The binder covered a small patch of an HMA domain-containing protein from Pseudomonadota: an exposed loop, the start of the helix that follows it, and a few neighbouring residues. The target sequence, which may be one domain of the protein, was: MQVFNVEGMSCGHCVRAITQAVQAKDPAASVRVDLAAKEVGVESALTPDQVIALISEEGYGVKLA

The starting design was an antibody Fv: VH: QVQLVQSGAEVKKPGASVKVSCKAFGYTFTDHPIHWVRQAPGQGLEWVGWIFPDSGNTKYAQKFQGRVTMTRDTSISTAYMELSRLRSDDTAVYYCARNDHYGDSDWFGVWGQGTMVTVSS VL: DIQMTQSPSSVSASVGDRVTIACRASQDVGGYLNWYQQRPGKAPQLLIYAASTLHSGVPSRFSGSGSGTDFTLTINSLQPEDFATYYCQQTRKLPFTFGGGTKLEIK

Here is the predicted structure of the unmutated complex.
């Protein structure tokens, strides 16, 4: 599981937006959003750079933890 | 005590701008989005937009795109909404509201007292 | 945008009555539906979130039900402080739209 630190992720809608962005590219991906820790965990065939790009396109600051 | 306190009532002429402030107390300002909602006299609630205070990111309802700007100053825990090129149908009470969440659900759990903006010639 | 339609737009009732307010979404909002109460001259206050979960401190005479497109707020045994305007709100997708409101008046 790759873990990312995500800024601007402080709402319930954020959980759905991030999950949908990743799963649109990899429908088999497992996405885990922790709003309190500001972390997103991803199990996917996507590379860390691909995941960062997808989350960034939704308007969040993101980096590999 | 968690609360949002807004700036006072404003009277403006058409074509002017107004900037409403919303100061947060009793919680970590950067942990919660702030929504702006307006209510024309005798009318319902209309979502204007929101801001994420940690990043400054915003989203506006399409009808306000180009006329509204939402900002914040995290050093004083304050959000702002500026509406430009005012016209008479912008007359409303403007509310700020804190986004609360559980899981992937959102609601507006804390509201400011409202700011009356009157636009008249 | 998801349009939210409330009915009725107003209702007259007496203290002790049971009142039901309907809210319909123009497309599926799942359970992402809130109810607010607004007393005259005051800001709205949350009653129910996630369609059926009572907000902390809200009396149990309030209840919410429904999913998808059709939702109901029920107020059992109306009290004098319940005479207000009620709004539903969807939070499935931006913009987070509100219903037109239902004004509950004393008969």
């Amino acid at each position: 599981m790759q873990v990312f630190n995500v800024e601007g992720m402080s709402c319930g809608h954020c959980v759905r937006a991030i999950t949908q962005a990743v799963q649109a590219k990899d429908p088999a991906a497992s996405v885990r959003v922790d709003l309190a820790a500001k972390e997103v965990g991803v199990e996917s065939a996507l590379t860390p750079d691909q995941v960062i790009a997808l989350i960034s396109e939704e308007g969040y600051g993101v980096k590999l933890a | 005590q968690v609360q949002l306190v807004q700036s006072g009532a404003e009277v403006k002429k058409p074509g002017a701008s107004v900037k409403v402030s919303c100061k947060a107390f009793g919680y970590t300002f950067t942990d919660h989005p702030i929504h702006w909602v307006r209510q024309a006299p005798g009318q319902g609630l209309e979502w204007v937009g929101w801001i994420f205070p940690d990043s400054g990111n915003t989203k506006y309802a399409q009808k306000f795109q180009g006329r509204v700007t939402m900002t914040r100053d995290t050093s004083i825990s304050t959000a702002y909404m500026e509406l430009s090129r005012l016209r008479s149908d912008d007359t409303a009470v403007y509310y700020c509201a804190r986004n609360d969440h559980y899981g992937d659900s959102d609601w507006f759990g804390v509201w400011g007292q409202g700011t009356m903006v009157t636009v008249s010639s | 945008d998801i349009q939210m339609t409330q009915s009725p737009s107003s209702v007259s009732a007496s203290v002790g009555d049971r009142v039901t307010i309907a809210c319909r979404a123009s497309q599926d909002v799942g359970g992402y539906l809130n109810w607010y109460q607004q007393r005259p001259g005051k800001a709205p206050q949350l009653l129910i979130y996630a369609a059926s979960t009572l907000h902390s401190g809200v009396p149990s005479r309030f209840s919410g039900s429904g999913s998808g497109t059709d939702f109901t707020l029920t107020i059992n045994s109306l009290q004098p402080e319940d005479f207000a305007t009620y709004y539903c709100q969807q939070t499935r997708k931006l913009p987070f739209t509100f219903g037109g409101g239902t004004k509950l008046e004393i008969k």

Structures and outcomes alike were computed, so every change in binding described here is a prediction rather than a measurement. Binder residues carry H: or L: for the heavy or light chain and are numbered sequentially along each; target residues have no prefix.

At the outset, CDR-H2 lay against G8, C11, H13 and C14, CDR-H3 reached from C11 to R16 and across to L35, and the light chain met H13 and R16. Each step was made from, and compared with, the best design so far, called the reference.

Step 1 combined H:P33A, H:H101Y and H:S105V, and predicted binding was improved. In CDR-H3, the tyrosine kept the histidine's packing against C11 and L35 and extended it to S10, while the alanine in CDR-H1 gave up most of the proline's contact with S10. H:V105 only grazed G12. The larger ring may have covered the loop better, although its contribution was not isolated. All three substitutions were carried forward.

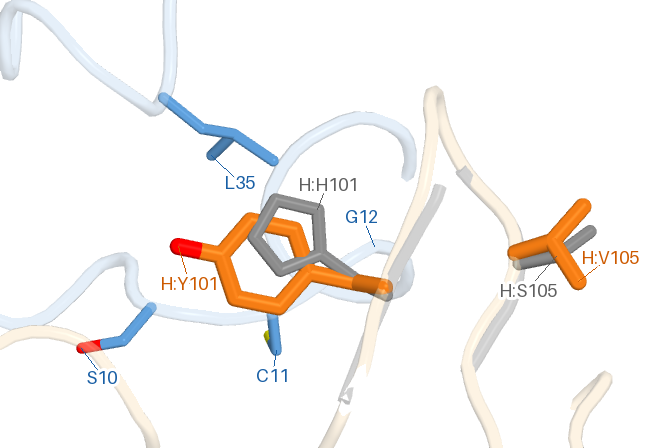
H:H101Y and H:S105V beside S10, C11, G12 and L35, with old side chains in gray, new ones in orange and target residues in blue. The close-ups each come from a single predicted structure, whose polar contacts are dashed; the text follows the consensus of the predictions, so the two can differ.

In step 2, the design carrying H:N99H, H:G103H and L:T91W ranked far worse. H:N99 had lightly touched S10 to G12, H:G103 had brushed G12, V15 and L35, and the backbone of L:T91 had hydrogen-bonded to R16. The variant could not be placed reliably on the target. Since every substitution added bulk, crowding is a plausible but unconfirmed cause.

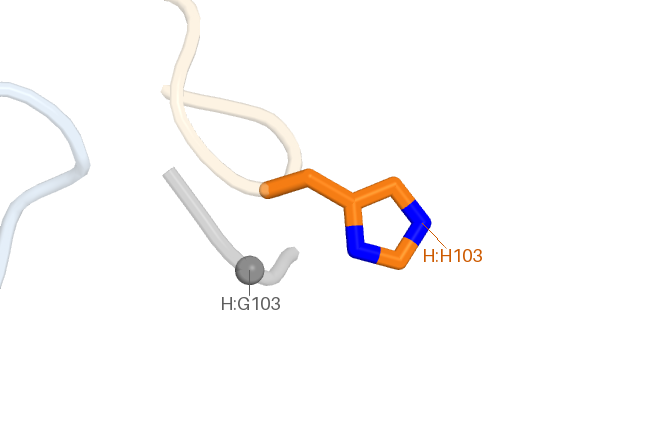
H:G103H, with no target residue near enough to be drawn.

Step 3 introduced H:F52Y, L:T91L and L:F96Y, a set expected to reduce affinity. In CDR-H2, H:F52 had rested against G8, S10, C11 and C14, whereas tyrosine retained only the cysteines. In CDR-L3, the leucine preserved the backbone bond to R16, and L:Y96 added a hydrogen bond to H13. That gain apparently did not compensate for poorer coverage of the loop.

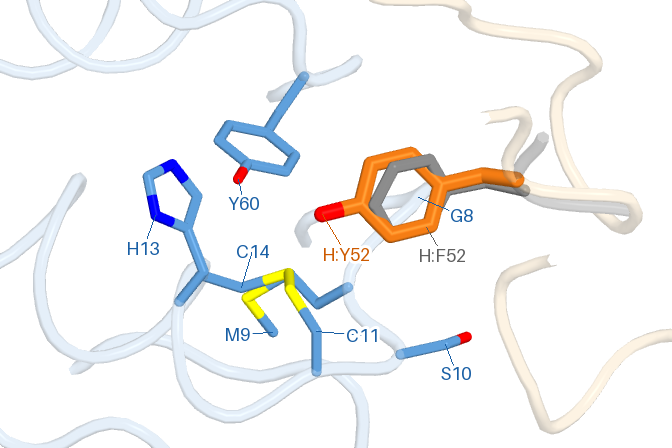
H:F52Y with G8 to C11, H13, C14 and Y60.

The pair in step 4, H:N57M and H:D104W, was predicted to be severely damaging. H:N57 had hydrogen-bonded to the backbone of G59, and H:D104 had lain against V15 and R16, its backbone bonded to the latter. No dependable model of the new complex emerged. Methionine lacks the asparagine's amide, and tryptophan replaces a small acid beside an arginine with a bulky ring, so either could have contributed.

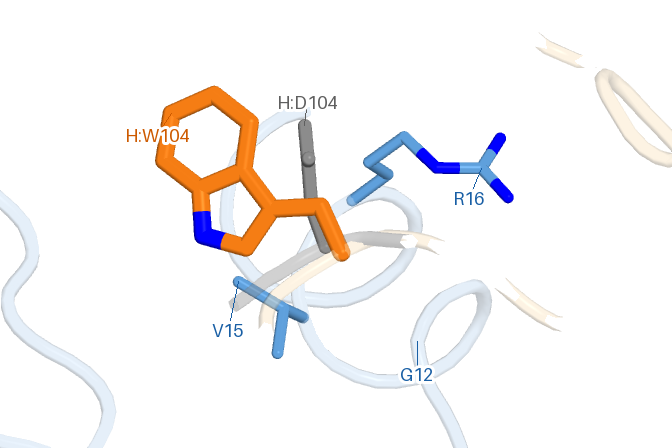
H:D104W near G12, V15 and R16.

With H:A33N and L:L94F, step 5 was inferior by the score. The asparagine gained a hydrogen bond to S10, and the phenylalanine met H13 as leucine had. Elsewhere, however, H:W50 lost its packing against C11, H:F52 lost both cysteines, and H:D54 came close to the similarly charged E7. The new bond thus seemed to come with a poorer seating of CDR-H2.

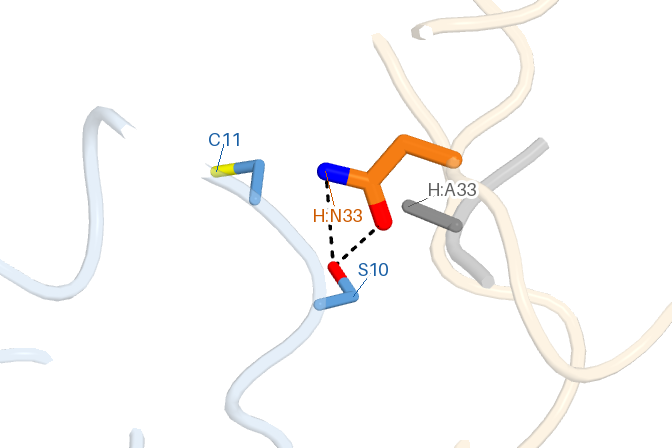
H:A33N beside S10 and C11.

Step 6 made H:N57Q and L:R92N and left predicted binding essentially unchanged. The longer glutamine lost the hydrogen bond to G59. Meanwhile, the backbone of L:N92 bonded to H13 as well as R16, and H:D106 gained packing against H13. Gains and losses may have cancelled, and the reference was retained.

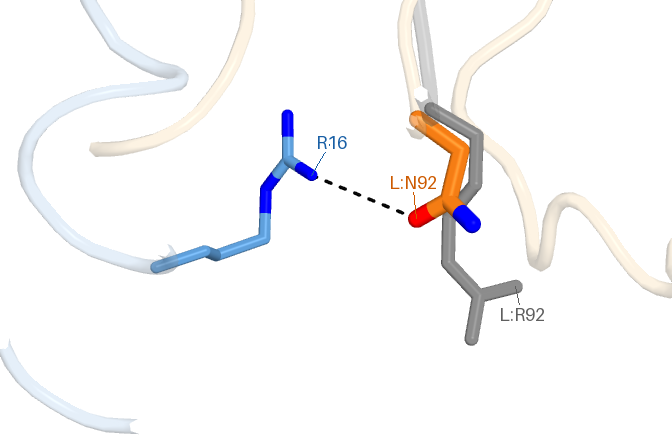
L:R92N next to R16.

H:H32Y and H:D54T followed in step 7, and predicted binding was reduced. Histidine and tyrosine alike only skimmed S10. H:D54, however, had formed a hydrogen bond to the G8 backbone and a salt bridge with K38, and threonine made no lasting contact. Loss of the carboxylate was therefore the likelier cause.

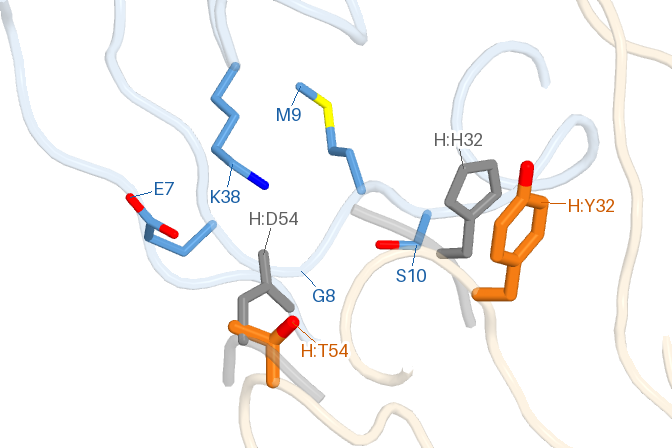
H:D54T and H:H32Y with E7 to S10 and K38.

Step 8 paired H:F52Y with H:D54N and ranked far worse. The tyrosine packed against C11 alone, and the asparagine, similar in shape to aspartate but uncharged, kept neither the G8 bond nor the K38 salt bridge. Together with steps 3 and 7, this suggested that the hold of CDR-H2 on the loop was sensitive to small chemical differences.

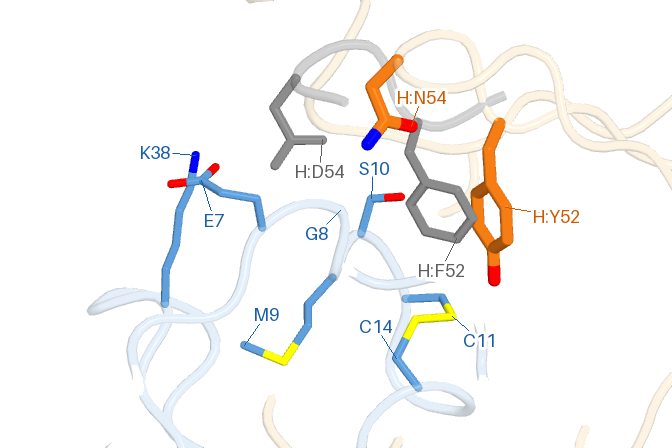
H:F52Y and H:D54N with E7 to C11, C14 and K38.

In step 9, H:D31Q, H:K59R and L:F96S were together predicted to be damaging. H:D31, paired with K38 in the starting design, made only glancing contacts in the reference, and H:K59R merely exchanged a faint contact with E58 for one with H13. The clearest loss was the ring of L:F96, whose packing against H13 the small serine did not replace.

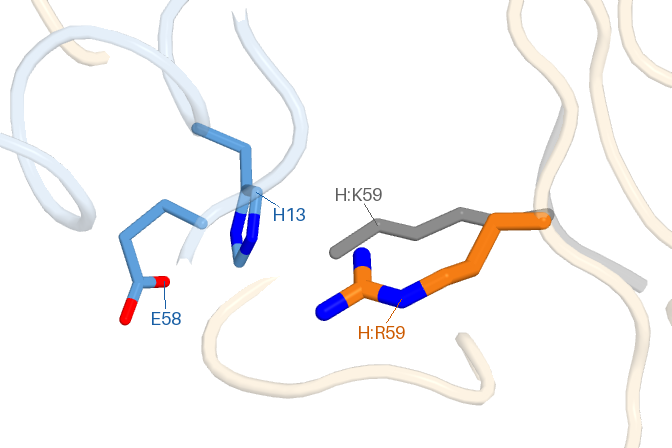
H:K59R with H13 and E58.

Predicted binding after step 10, H:F52L with H:N99Y, was greatly reduced. The leucine removed the flat ring that had spanned G8, S10 and both cysteines, while the tyrosine enlarged a residue lying just off the loop. The complex was too uncertain for new contacts to be assigned. As in step 2, there may have been little room at H:99.

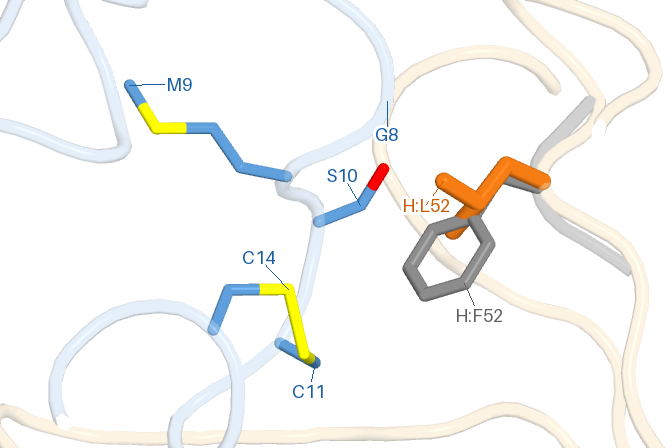
H:F52L, with the variant laid onto the earlier design's pose, beside G8 to C11 and C14.

Step 11, comprising H:Y101S and H:D104N, was markedly inferior by the score. Serine removed the ring that had covered S10, C11 and L35, and asparagine neutralized the acid lying against V15 and R16. Both could have loosened CDR-H3, although no reliable binding arrangement was obtained to confirm it.

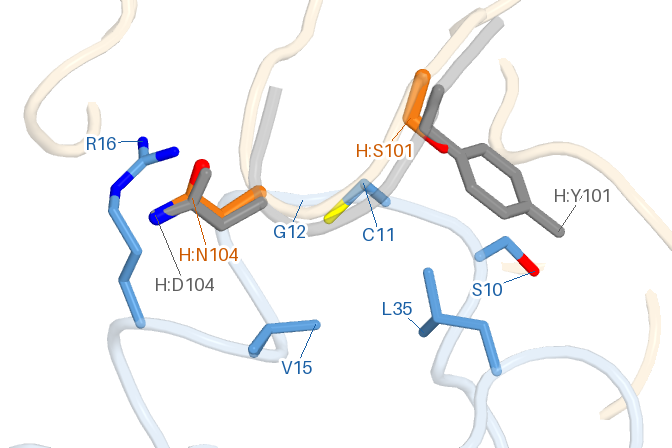
H:D104N and H:Y101S with S10 to G12, V15, R16 and L35.

Step 12 introduced H:F52H and H:S55A, which were expected to enhance affinity. Histidine gave up C14 but still packed against G8, S10 and C11, and it added hydrogen bonds to the backbones of G8 and S10 and to the S10 side chain. H:A55 settled against E7, where serine had only brushed G8. In addition, the H:A33 backbone bonded to S10, H:N57 bonded to the G8 backbone, and H:N99 packed against C11. A compact polar ring probably suited the exposed loop backbone in a way that the longer tyrosine and aliphatic leucine had not, though the alanine may have shared the credit. This design became the reference.

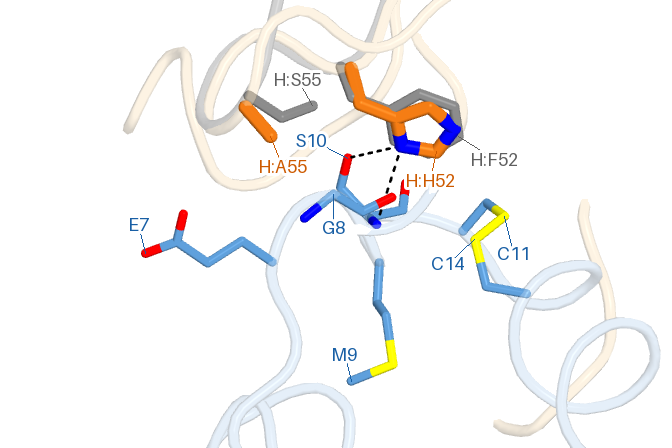
H:F52H and H:S55A with E7 to C11 and C14.

H:P53A and H:F108M, in step 13, were predicted to be advantageous. Neither new residue touched the target consistently, and of the old ones only the proline had grazed S10. H:H52 gained packing against M9, while the bonding of H:A33 to S10 and the packing of H:N99 against C11 disappeared. These contacts did not clearly explain the gain, which may have reflected an adjustment of the binder's loops. Both substitutions were kept.

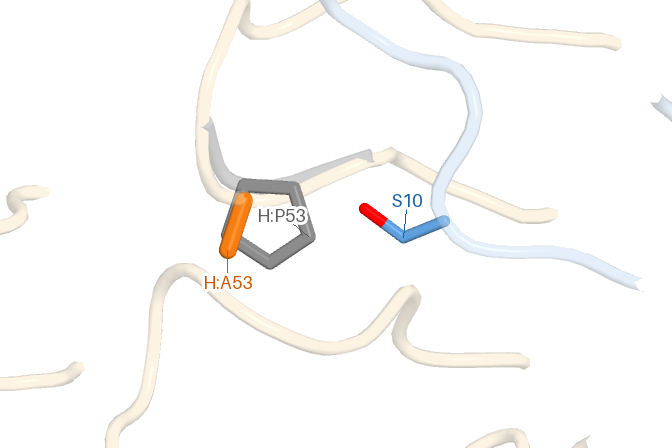
H:P53A near S10.

The variant from step 14, H:D104G with L:L94V, ranked far worse. Valine still contacted H13, and glycine preserved the backbone bond to R16, but the packing against V15 and R16 was gone. The aspartate side chain therefore appeared to matter, whether through packing, through its charge, or by keeping CDR-H3 less flexible than glycine would.

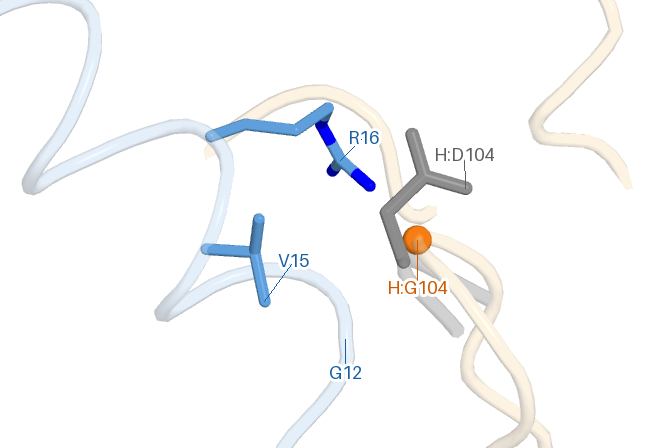
H:D104G with G12, V15 and R16.

Step 15 combined H:W50L with H:D104P, and predicted binding was reduced. Leucine lost the tryptophan's contact with C11. Proline maintained both the packing and the backbone bond with R16, but lost V15 and carried no charge. A restored bond from the H:A33 backbone to S10 was apparently insufficient compensation.

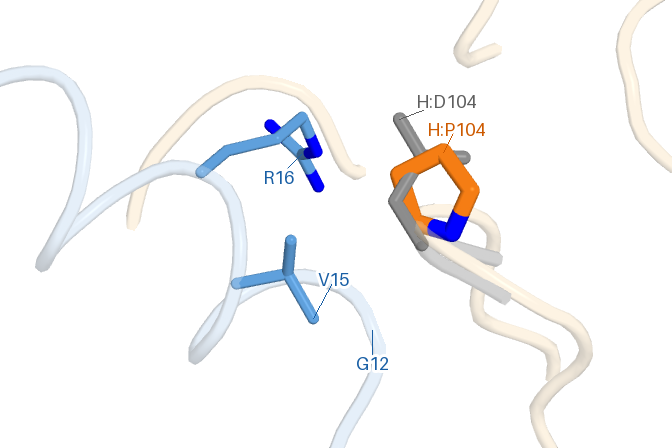
H:D104P with G12, V15 and R16.

In step 16, H:G103K and H:D106S were expected to reduce affinity sharply. H:D106 had packed against C11 and G12 and hydrogen-bonded to the backbones of G12 and H13. A carboxylate is well suited to the start of a helix, where backbone NH groups lack partners. The shorter, neutral serine may have failed in that role, or the lysine may have crowded the helix; the variant's placement was too uncertain to decide.

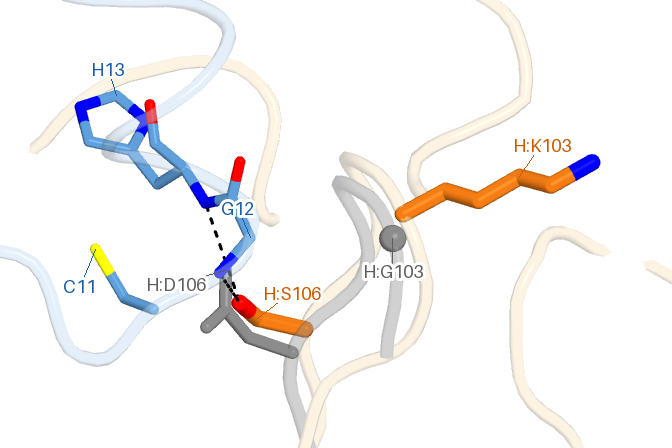
H:D106S and H:G103K beside C11, G12 and H13.

The best design overall was that of step 13, carrying H:P33A, H:F52H, H:P53A, H:S55A, H:H101Y, H:S105V and H:F108M with an unaltered light chain. It ranked far better than the start, and its interface was modelled with confidence. Its sequence was: VH: QVQLVQSGAEVKKPGASVKVSCKAFGYTFTDHAIHWVRQAPGQGLEWVGWIHADAGNTKYAQKFQGRVTMTRDTSISTAYMELSRLRSDDTAVYYCARNDYYGDVDWMGVWGQGTMVTVSS VL: DIQMTQSPSSVSASVGDRVTIACRASQDVGGYLNWYQQRPGKAPQLLIYAASTLHSGVPSRFSGSGSGTDFTLTINSLQPEDFATYYCQQTRKLPFTFGGGTKLEIK

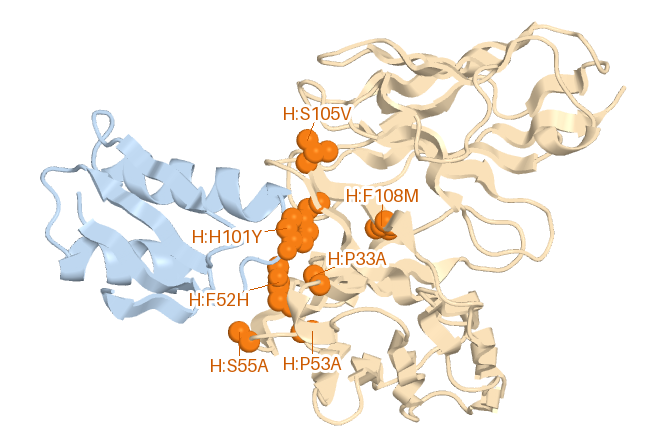
The whole final complex, with the target in pale blue, the binder in pale orange and the side chains that differ from the start as orange spheres.

Taken together, the predictions favored a binder that hydrogen-bonded to the target's exposed backbone and packed closely around it, although no substitution was tested alone. Along the loop from G8 to C11, they favored a compact polar ring at H:52, an aspartate at H:54 reaching G8 and K38, a small residue at H:55, and aromatic side chains at H:50 and H:101 against C11. Asparagine at H:57 added backbone bonds, though glutamine was tolerated in one pairing. At the helix, they favored aspartates at H:106, facing G12 and H13, and at H:104, against V15 and R16. The light chain completed the site with hydrophobic L:L94 and L:F96 against H13, and with L:Y32 and the CDR-L3 backbone holding R16. The predictions went against designs that enlarged H:99 or H:103, put tyrosine or leucine at H:52, replaced the aspartates at H:54, H:104 or H:106, or removed the rings at H:50, H:101 or L:96.